Target, the DUF7768 domain-containing protein from Actinobacteria bacterium ADurb.Bin444: MKLIYTAGPYRAATPYDVRRNIERARDVAAALWRMGWAVVCPHANSAHLDGVVPEERFLEGDLEMLRRCDALVLIPGWHVSEGSRAEKAEAERHGIPVYVWPHDGAVLAGEVGATP
Starting design, an antibody Fv with a heavy and a light chain: VH: QVQLQHSGGGLEQPGGSLRISCAASGFTFRRGRMSWVRQAPGKGLQWVSTIFGREENIHYADSVRGRFTVSRDTSKNMVYLQMNSLRVEDTALYYCVKVYKEEEFWGQGTLVTVSS VL: DIQMTQSPATLSVSPGETVTLSCRASQSVRYYLAWYRHKAGQAPMILVSGTSNRASGAPARFSGSGYGTEFTLTITSLQSEDFAVYYCLQYYDFTFTFGQGTKVEVK

Predicted starting complex, target first:
């Protein structure tokens, strides 16, 4: 089973827009699960754990999870997100292939053999 | 299983052009980090260029920038190094290198000789 | 570009010895540092990535350490195949740079 990391904007000016960012990431994750990927979605993973440790510990943990993934997919808005750009660079340094959603959707389906 | 196979190479005059290529097979993903590394006779290893994903994400050593161009044909799992405005100091054994997480694979190299 | 300086340039040792090779970066590369062994007539072989993560297929006698600008590769119980040239590579900055190499030769 192949593991993919979703990277996209999280922080925003309002709680409404933060929730919108989380929802977009979850929608991409759902599509990837349907294809046959196992999905690490940090937007969903740490949302229930705010305050358990300092924020930098979550950031370090997210990069550790990324390094253990087989691929990274960038969600719309990634290029203006400092976190997403850092995740892209980390994937690149570790030779983890980087995809762009939704443009690479068909390629991603092909990578896991999402056909009958 | 995993294989990097070089082709191209040979003798060229200063100011001339040459294209070398590297075919990757046995890898799970058709995309990811590929590098060109060279070694001139009696010298150490020198990084030449890296392509990370799509062709627009490419980096070059200063010594080759503007003269060398990397391209990729993902459908054929091929990476190319187009070498223009060749100089005597470009004489080297050229390796292609594929990196995926903690795994790294090197081709056996192809010799490029630039002499009058 | 980040300059990588290796020391010593040449090391003459006997089989079975433990050796330590050094690599210095002109500015911090954090832990994005790799070590390679290059034997004549063969492609280079990665030994360590991320400063201390031994690469798949690298013998257990190789270990790396360091952070920022100072890095070491230690080879315990040196074997005949370890007489080769060793390179460090920084991949923090995407203009990757190798050190000039350390030659390990038999005394």
């Amino acid at each position: 089973m192949k593991l993919i990391y979703t990277a996209g904007p999280y922080r925003a000016a309002t709680p409404y827009d933060v929730r919108r960012n989380i929802e977009r990431a979850r929608d991409v994750a759902a599509a990837l699960w349907r294809m046959g990927w196992a999905v690490v979605c940090p937007h969903a993973n740490s949302a229930h754990l705010d305050g358990v440790v300092p924020e930098e510990r979550f950031l370090e943990g997210d990069l550790e999870m990324l390094r253990r993934c087989d691929a990274l997919v960038l969600i719309p808005g990634w290029h203006v997100s400092e976190g997403s750009r850092a995740e892209k660079a980390e994937a690149e340094r570790h030779g983890i292939p980087v995809y762009v959603w939704p443009h690479d959707g068909a390629v991603l389906a092909g990578e896991v053999g999402a056909t009958p | 299983q995993v294989q990097l196979q070089h082709s191209g190479g040979g003798l060229e005059q200063p100011g001339g052009s040459l294209r070398i290529s590297c075919a990757a097979s046995g890898f799970t993903f058709r995309r990811g980090r590929m590098s060109w590394v060279r070694q001139a006779p009696g010298k150490g290893l020198q990084w030449v260029s890296t392509i990370f994903g799509r062709e627009e994400n490419i980096h070059y050593a200063d010594s080759v920038r503007g003269r060398f161009t990397v391209s990729r044909d993902t459908s054929k799992n091929m990476v190319y190094l187009q070498m223009n405005s060749l100089r005597v100091e470009d004489t080297a054994l050229y390796y292609c290198v594929k990196v995926y997480k903690e795994e790294e694979f090197w081709g056996q190299g192809t010799l490029v000789t630039v002499s009058s | 570009d980040i300059q990588m300086t290796q020391s010593p340039a040449t090391l003459s040792v006997s089989p079975g010895e433990t050796v330590t090779l050094s690599c210095r970066a002109s500015q911090s590369v954090r832990y994005y540092l790799a070590w390679y062994r290059h034997k004549a007539g063969q492609a280079p072989m990665i030994l360590v990535s991320g400063t201390s993560n031994r690469a798949s297929g690298a013998p257990a006698r190789f270990s790396g350490s360091g952070y920022g600008t100072e890095f070491t590769l230690t080879i315990t119980s040196l074997q005949s195949e370890d007489f080769a040239v060793y390179y460090c590579l920084q991949y923090y900055d995407f203009t990757f740079t190798f050190g000039q190499g350390t030659k390990v030769e038999v005394k």

Residues are numbered sequentially along each chain. Everything here, structures and outcomes alike, comes from a structure prediction model; no assay has measured any of it.

The site centers on a highly charged helix of the target, K88 to R93, and the turn that follows it, H94 to P97. Around these lie D70, Y99, D104 and the helix residue E111. In the starting model, heavy-chain F29 nestles among K2, W37, D70, P97 and E111, while heavy-chain R31 pairs with D104 and K101 with D70. The light chain covers the helix: Y31 and Y32 bond to E90, and F94 lies over A89, E92 and R93.

## Step 1: heavy-chain R30V

Q: Heavy-chain R30 sits in CDR-H1, grazing the target's V107 and E111. What does the change R30V do?

A: It is predicted to be strongly deleterious, and the starting design remains the reference. The model no longer finds a binding arrangement it trusts. A likely reason is that valine gives up a positive charge near the acidic E111.

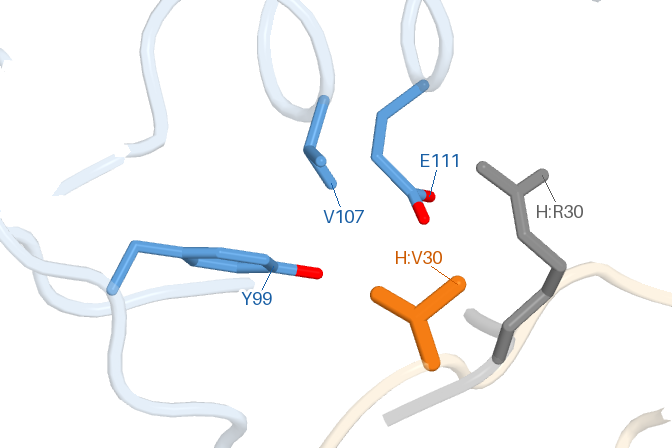
Heavy-chain R30V near target residues Y99, V107 and E111, with the old side chain gray, the new one orange and the target blue. These views use one predicted model apiece and draw its polar contacts as dashes; the discussion ignores those that don't recur across predictions.

## Step 2: heavy-chain R30W, R31Q and F52Y

Q: What if R30 becomes W, its neighbor R31 becomes Q, and F52 in CDR-H2 becomes Y?

A: Together these are predicted to be strongly deleterious, so the reference stands. In the reference, R31 packs against Y99 and forms a salt bridge with D104, and F52 rests on E92; the variant has no reliable pose. Glutamine is uncharged and cannot keep that salt bridge, which probably hurts, but the three changes cannot be separated.

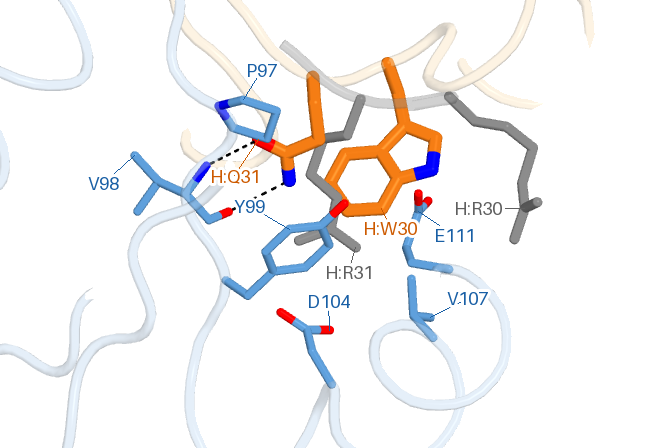
Heavy-chain R30W and R31Q near target residues P97, V98, Y99, D104, V107 and E111.

## Step 3: heavy-chain Y100L, light-chain Y31F and F94Q

Q: Can heavy-chain Y100 become L while light-chain Y31 becomes F and F94 becomes Q?

A: This trio is predicted to be strongly deleterious and is dropped. Heavy-chain L100 still touches P97 but loses the hydrogen bonds to D70. Light-chain F31 loses its bond to E90, and Q94 only grazes E92. Losing two aromatic rings, at 100 and 94, may be part of the cost, though no single change can be blamed.

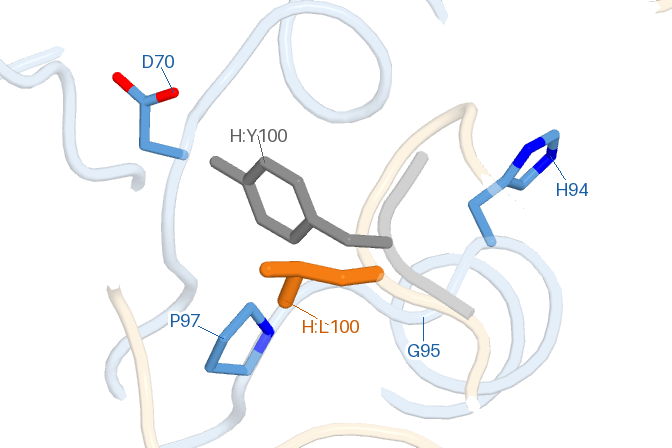
Heavy-chain Y100L near target residues D70, H94, G95 and P97.

## Step 4: heavy-chain R31I and light-chain Y91D

Q: What happens when heavy-chain R31 becomes I and light-chain Y91, in CDR-L3 beside R93, becomes D?

A: The pair is predicted to be deleterious, less severely than the steps before it, and the reference is kept. I31 still packs on Y99 but has no charge to offer D104, a plausible cause. D91 loses most of Y91's contact with R93, so its share remains open.

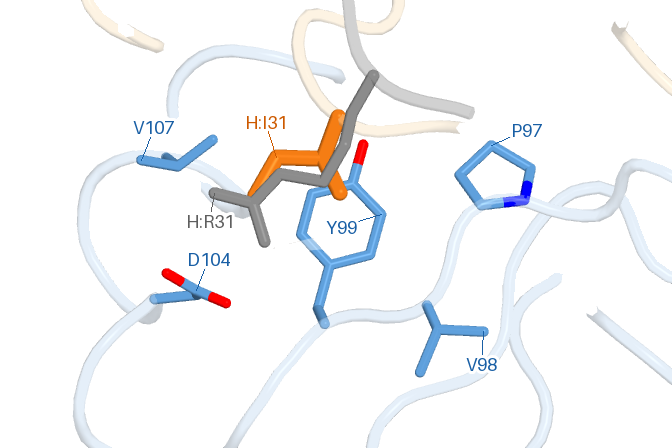
Heavy-chain R31I near target residues P97, V98, Y99, D104 and V107.

## Step 5: light-chain Y91Q and F94K

Q: Suppose both CDR-L3 aromatics turn polar, with light-chain Y91 to Q and F94 to K. Does the light chain still hold the helix?

A: The prediction is strongly deleterious, with no dependable pose, and the reference is unchanged. Y91 had packed on R93, and F94 had covered A89, E92 and R93. Lysine lacks the flat, greasy ring of F94, which may matter here, but the two changes arrive together.

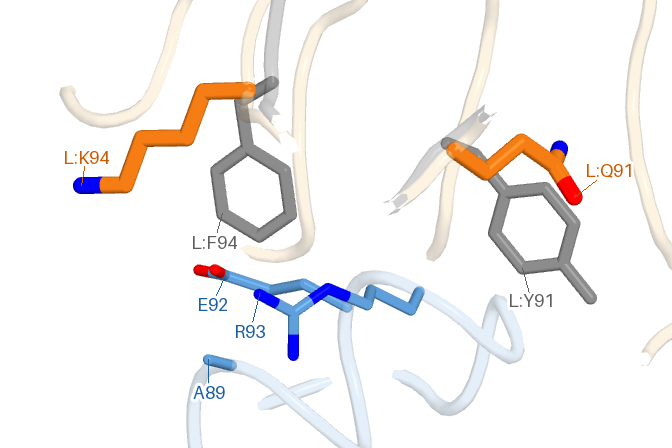
Light-chain Y91Q and F94K laid onto the earlier design's pose, near target residues A89, E92 and R93.

## Step 6: heavy-chain R33S

Q: Heavy-chain R33 hydrogen-bonds through its side chain to the backbone of R93 and packs on G95. Can S do the job?

A: This single change is predicted to be strongly deleterious, and the reference stays put. The model loses its confident placement. Serine is much shorter than arginine and probably cannot span the same distance.

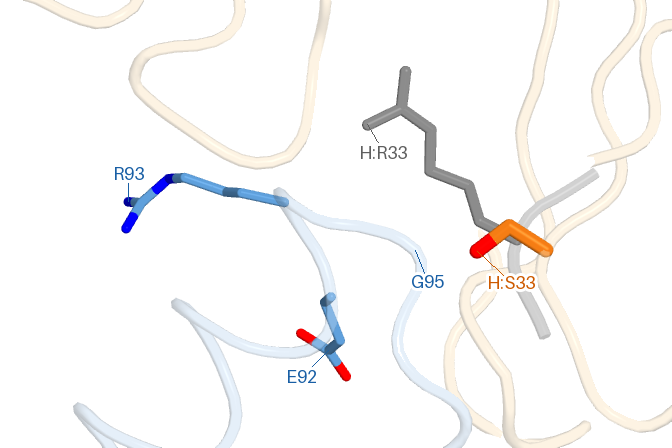
Heavy-chain R33S laid onto the earlier design's pose, near target residues E92, R93 and G95.

## Step 7: heavy-chain F52Y and light-chain Y32D

Q: Now heavy-chain F52 becomes Y and light-chain Y32, which bonds to E90 and packs on E90 and R93, becomes D. What follows?

A: A strongly deleterious result is predicted, again without a trustworthy pose, and neither change is carried forward. Aspartate would put a negative charge near E90, a likely source of repulsion. How much F52Y adds cannot be told from this pair.

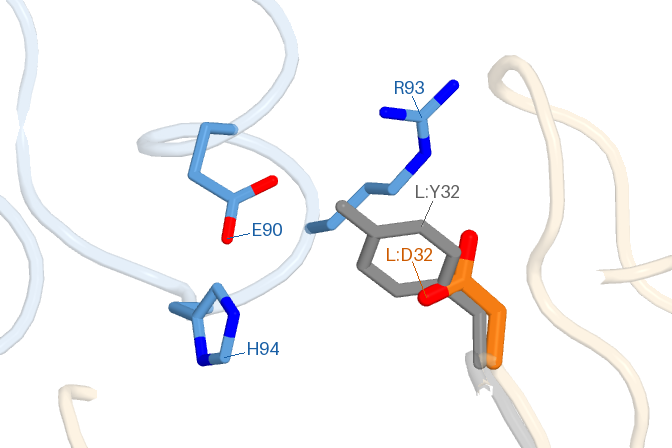
Light-chain Y32D laid onto the earlier design's pose, near target residues E90, R93 and H94.

## Step 8: heavy-chain V99K and Y100F

Q: In CDR-H3, V99 barely meets H94 and G95, while Y100 bonds to D70 and packs on P97. What do V99K and Y100F do?

A: The pair is predicted to be beneficial and becomes the new reference. K99 now packs on H94 and G95. F100 gives up the hydrogen bonds but keeps its ring against D70 and P97. The longer lysine side chain probably helps by covering more of the turn, though the changes are not tested apart.

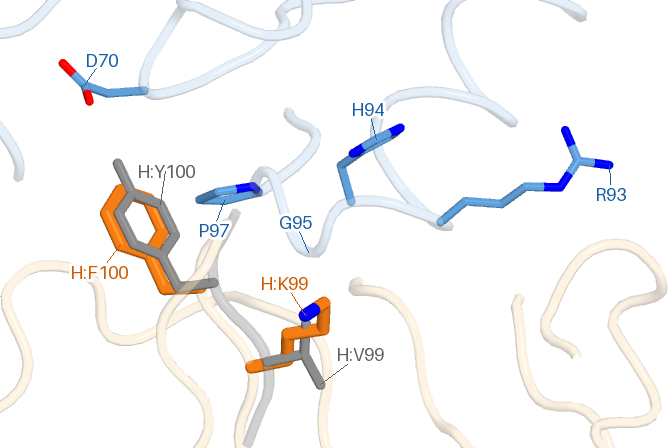
Heavy-chain V99K and Y100F near target residues D70, R93, H94, G95 and P97.

## Step 9: heavy-chain F52Y

Q: Heavy-chain F52 packs on E92. Does adding just a hydroxyl, as F52Y, matter?

A: Yes: alone, it is predicted to be strongly deleterious, and the reference keeps F52. Yet Y52 still packs on E92, so the listed contacts do not explain the drop.

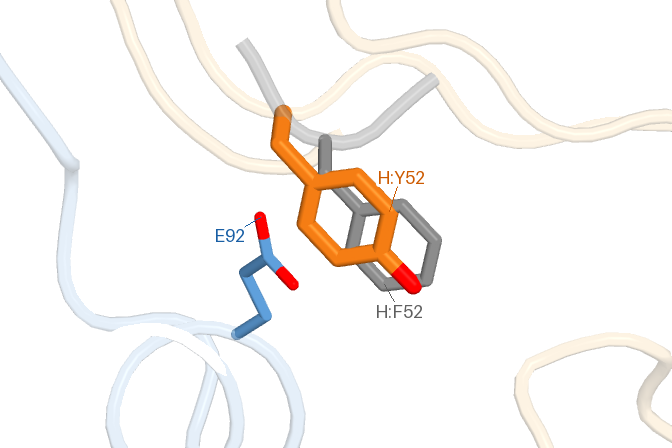
Heavy-chain F52Y beside target residue E92.

## Step 10: light-chain Y32F and Y91I

Q: What if light-chain Y32 keeps its ring but loses its hydroxyl, as F, while Y91 becomes I?

A: The two are predicted to be strongly deleterious, with no settled pose, and the reference holds. F32 cannot make Y32's side-chain hydrogen bond to E90, a possible reason. I91 also replaces the ring that packed on R93, so the blame stays shared.

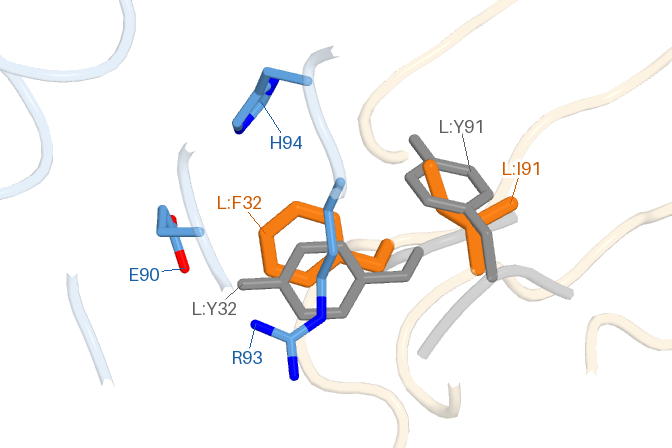
Light-chain Y32F and Y91I near target residues E90, R93 and H94.

## Step 11: heavy-chain N57D

Q: Heavy-chain N57, in CDR-H2, hydrogen-bonds to E92. Is a negative charge welcome there, as N57D?

A: It is predicted to be beneficial, and D57 joins the reference. The bond to E92 gives way to a salt bridge with K88, even though D57 now sits near the like-charged E92. The attraction to K88 presumably outweighs that repulsion.

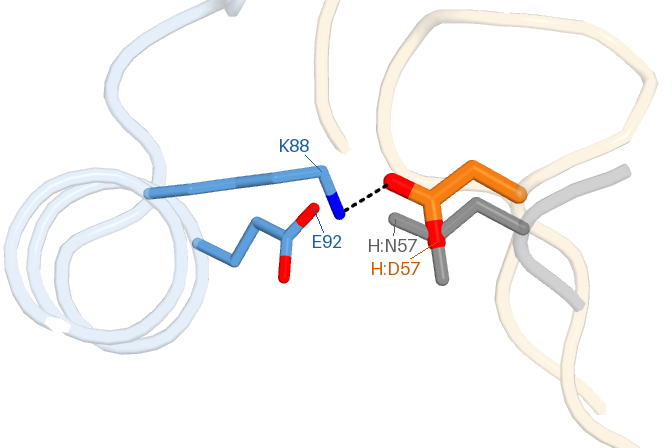
Heavy-chain N57D between target residues K88 and E92.

## Step 12: heavy-chain F29Y and R31K, light-chain Y91D

Q: Three changes come at once: heavy-chain F29Y, heavy-chain R31K and light-chain Y91D. How do they fare?

A: As a set they are predicted to be beneficial and form the new reference. Y29 still packs on K2, W37 and P97, though no longer on D70 or E111. K31 keeps both Y99 and the D104 salt bridge, as its positive charge allows. D91 barely touches R93. These contacts do not show where the gain arises, and no change can claim it alone.

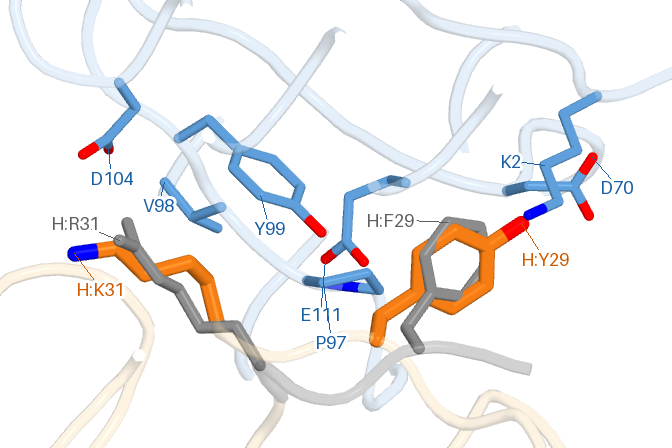
Heavy-chain F29Y and R31K near target residues K2, D70, P97, V98, Y99, D104 and E111.

## Step 13: heavy-chain F52Y and light-chain D91F

Q: Does heavy-chain F52Y work alongside an aromatic at light-chain 91, as D91F?

A: The combination is predicted to be strongly deleterious, so F52 and D91 remain in the reference. Y52 keeps its packing on E92, and F91 even gains contact with R93 and H94. Elsewhere, light-chain Y31 loses its packing on H94. F52Y also failed alone in step 9, so it probably contributes here; the effect of D91F is unclear.

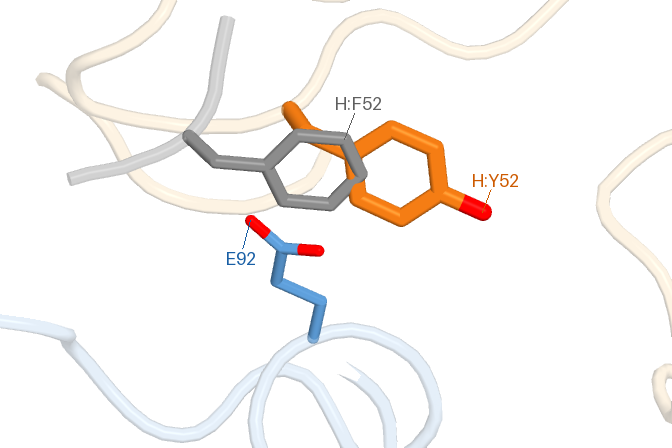
Heavy-chain F52Y beside target residue E92, in the step that also changes light-chain D91.

## Step 14: heavy-chain R30Y, G32R and F52Y

Q: What if CDR-H1 takes on bulk, with R30Y and G32R, while F52 becomes Y?

A: The trio is predicted to be strongly deleterious, and the reference is retained. Y30 packs on V107 but loses R30's backbone hydrogen bond to E111. R32 packs on P97, while Y29 loses its own contact there. The large R32 may be crowding Y29, but the three changes are not separated.

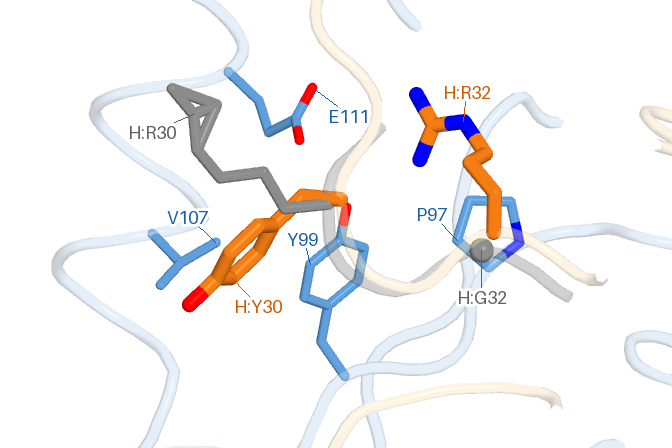
Heavy-chain R30Y and G32R near target residues P97, Y99, V107 and E111.

## Step 15: light-chain F94G

Q: What is light-chain F94 worth if its side chain is removed altogether, as F94G?

A: A great deal, it seems: the change is predicted to be strongly deleterious, and F94 stays. G94 makes no steady contact with A89, E92 or R93, and nearby Y31 and Y92 lose packing too. With no side chain, glycine cannot cover this patch.

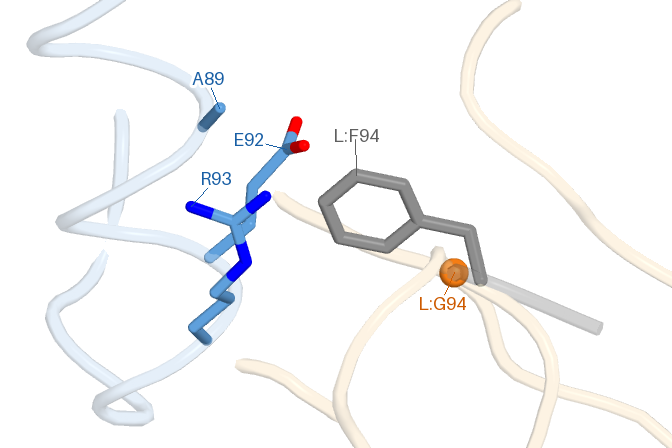
Light-chain F94G near target residues A89, E92 and R93.

The best design overall is therefore the reference from step 12, predicted to be far better than the start: VH: QVQLQHSGGGLEQPGGSLRISCAASGFTYRKGRMSWVRQAPGKGLQWVSTIFGREEDIHYADSVRGRFTVSRDTSKNMVYLQMNSLRVEDTALYYCVKKFKEEEFWGQGTLVTVSS VL: DIQMTQSPATLSVSPGETVTLSCRASQSVRYYLAWYRHKAGQAPMILVSGTSNRASGAPARFSGSGYGTEFTLTITSLQSEDFAVYYCLQDYDFTFTFGQGTKVEVK

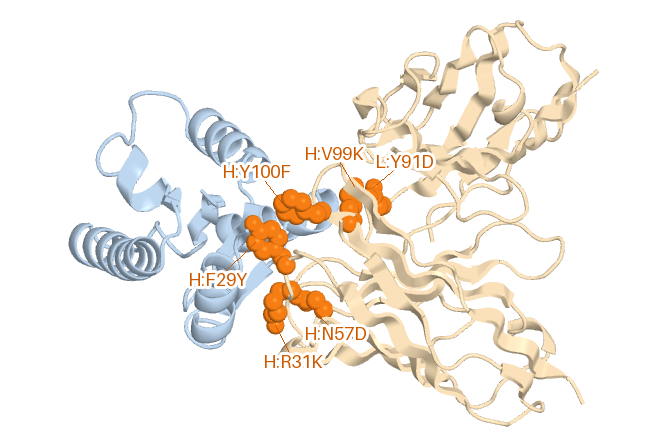
The whole final complex, with the target pale blue, the binder pale orange and the side chains that differ from the start as orange spheres.

## What this target wants from a binder

The predictions favor a heavy chain that matches the site's charges. Position 31 does best with a positive side chain facing D104: K is accepted, while I and Q fail in company. R30 and R33 each look necessary, since replacing either alone is costly. D57 suits K88. In CDR-H3, K99 and F100 are favored as a pair, and K101, never varied, bonds with D70 throughout the best model.

Aromatic side chains matter as well. Position 29 accepts F or Y. Position 52 favors F, as Y fails alone and in every combination tried. On the light chain, F94 should stay: G fails alone, and Q and K fail alongside other changes. Y32 also seems worth keeping, though D and F were tried there only in company. Position 91 is less clear, because D appears in both a losing and a winning set.

What the predictions advise against is shortening R33, stripping the ring from F94, or assuming that a small change such as F52Y is safe because its contact survives.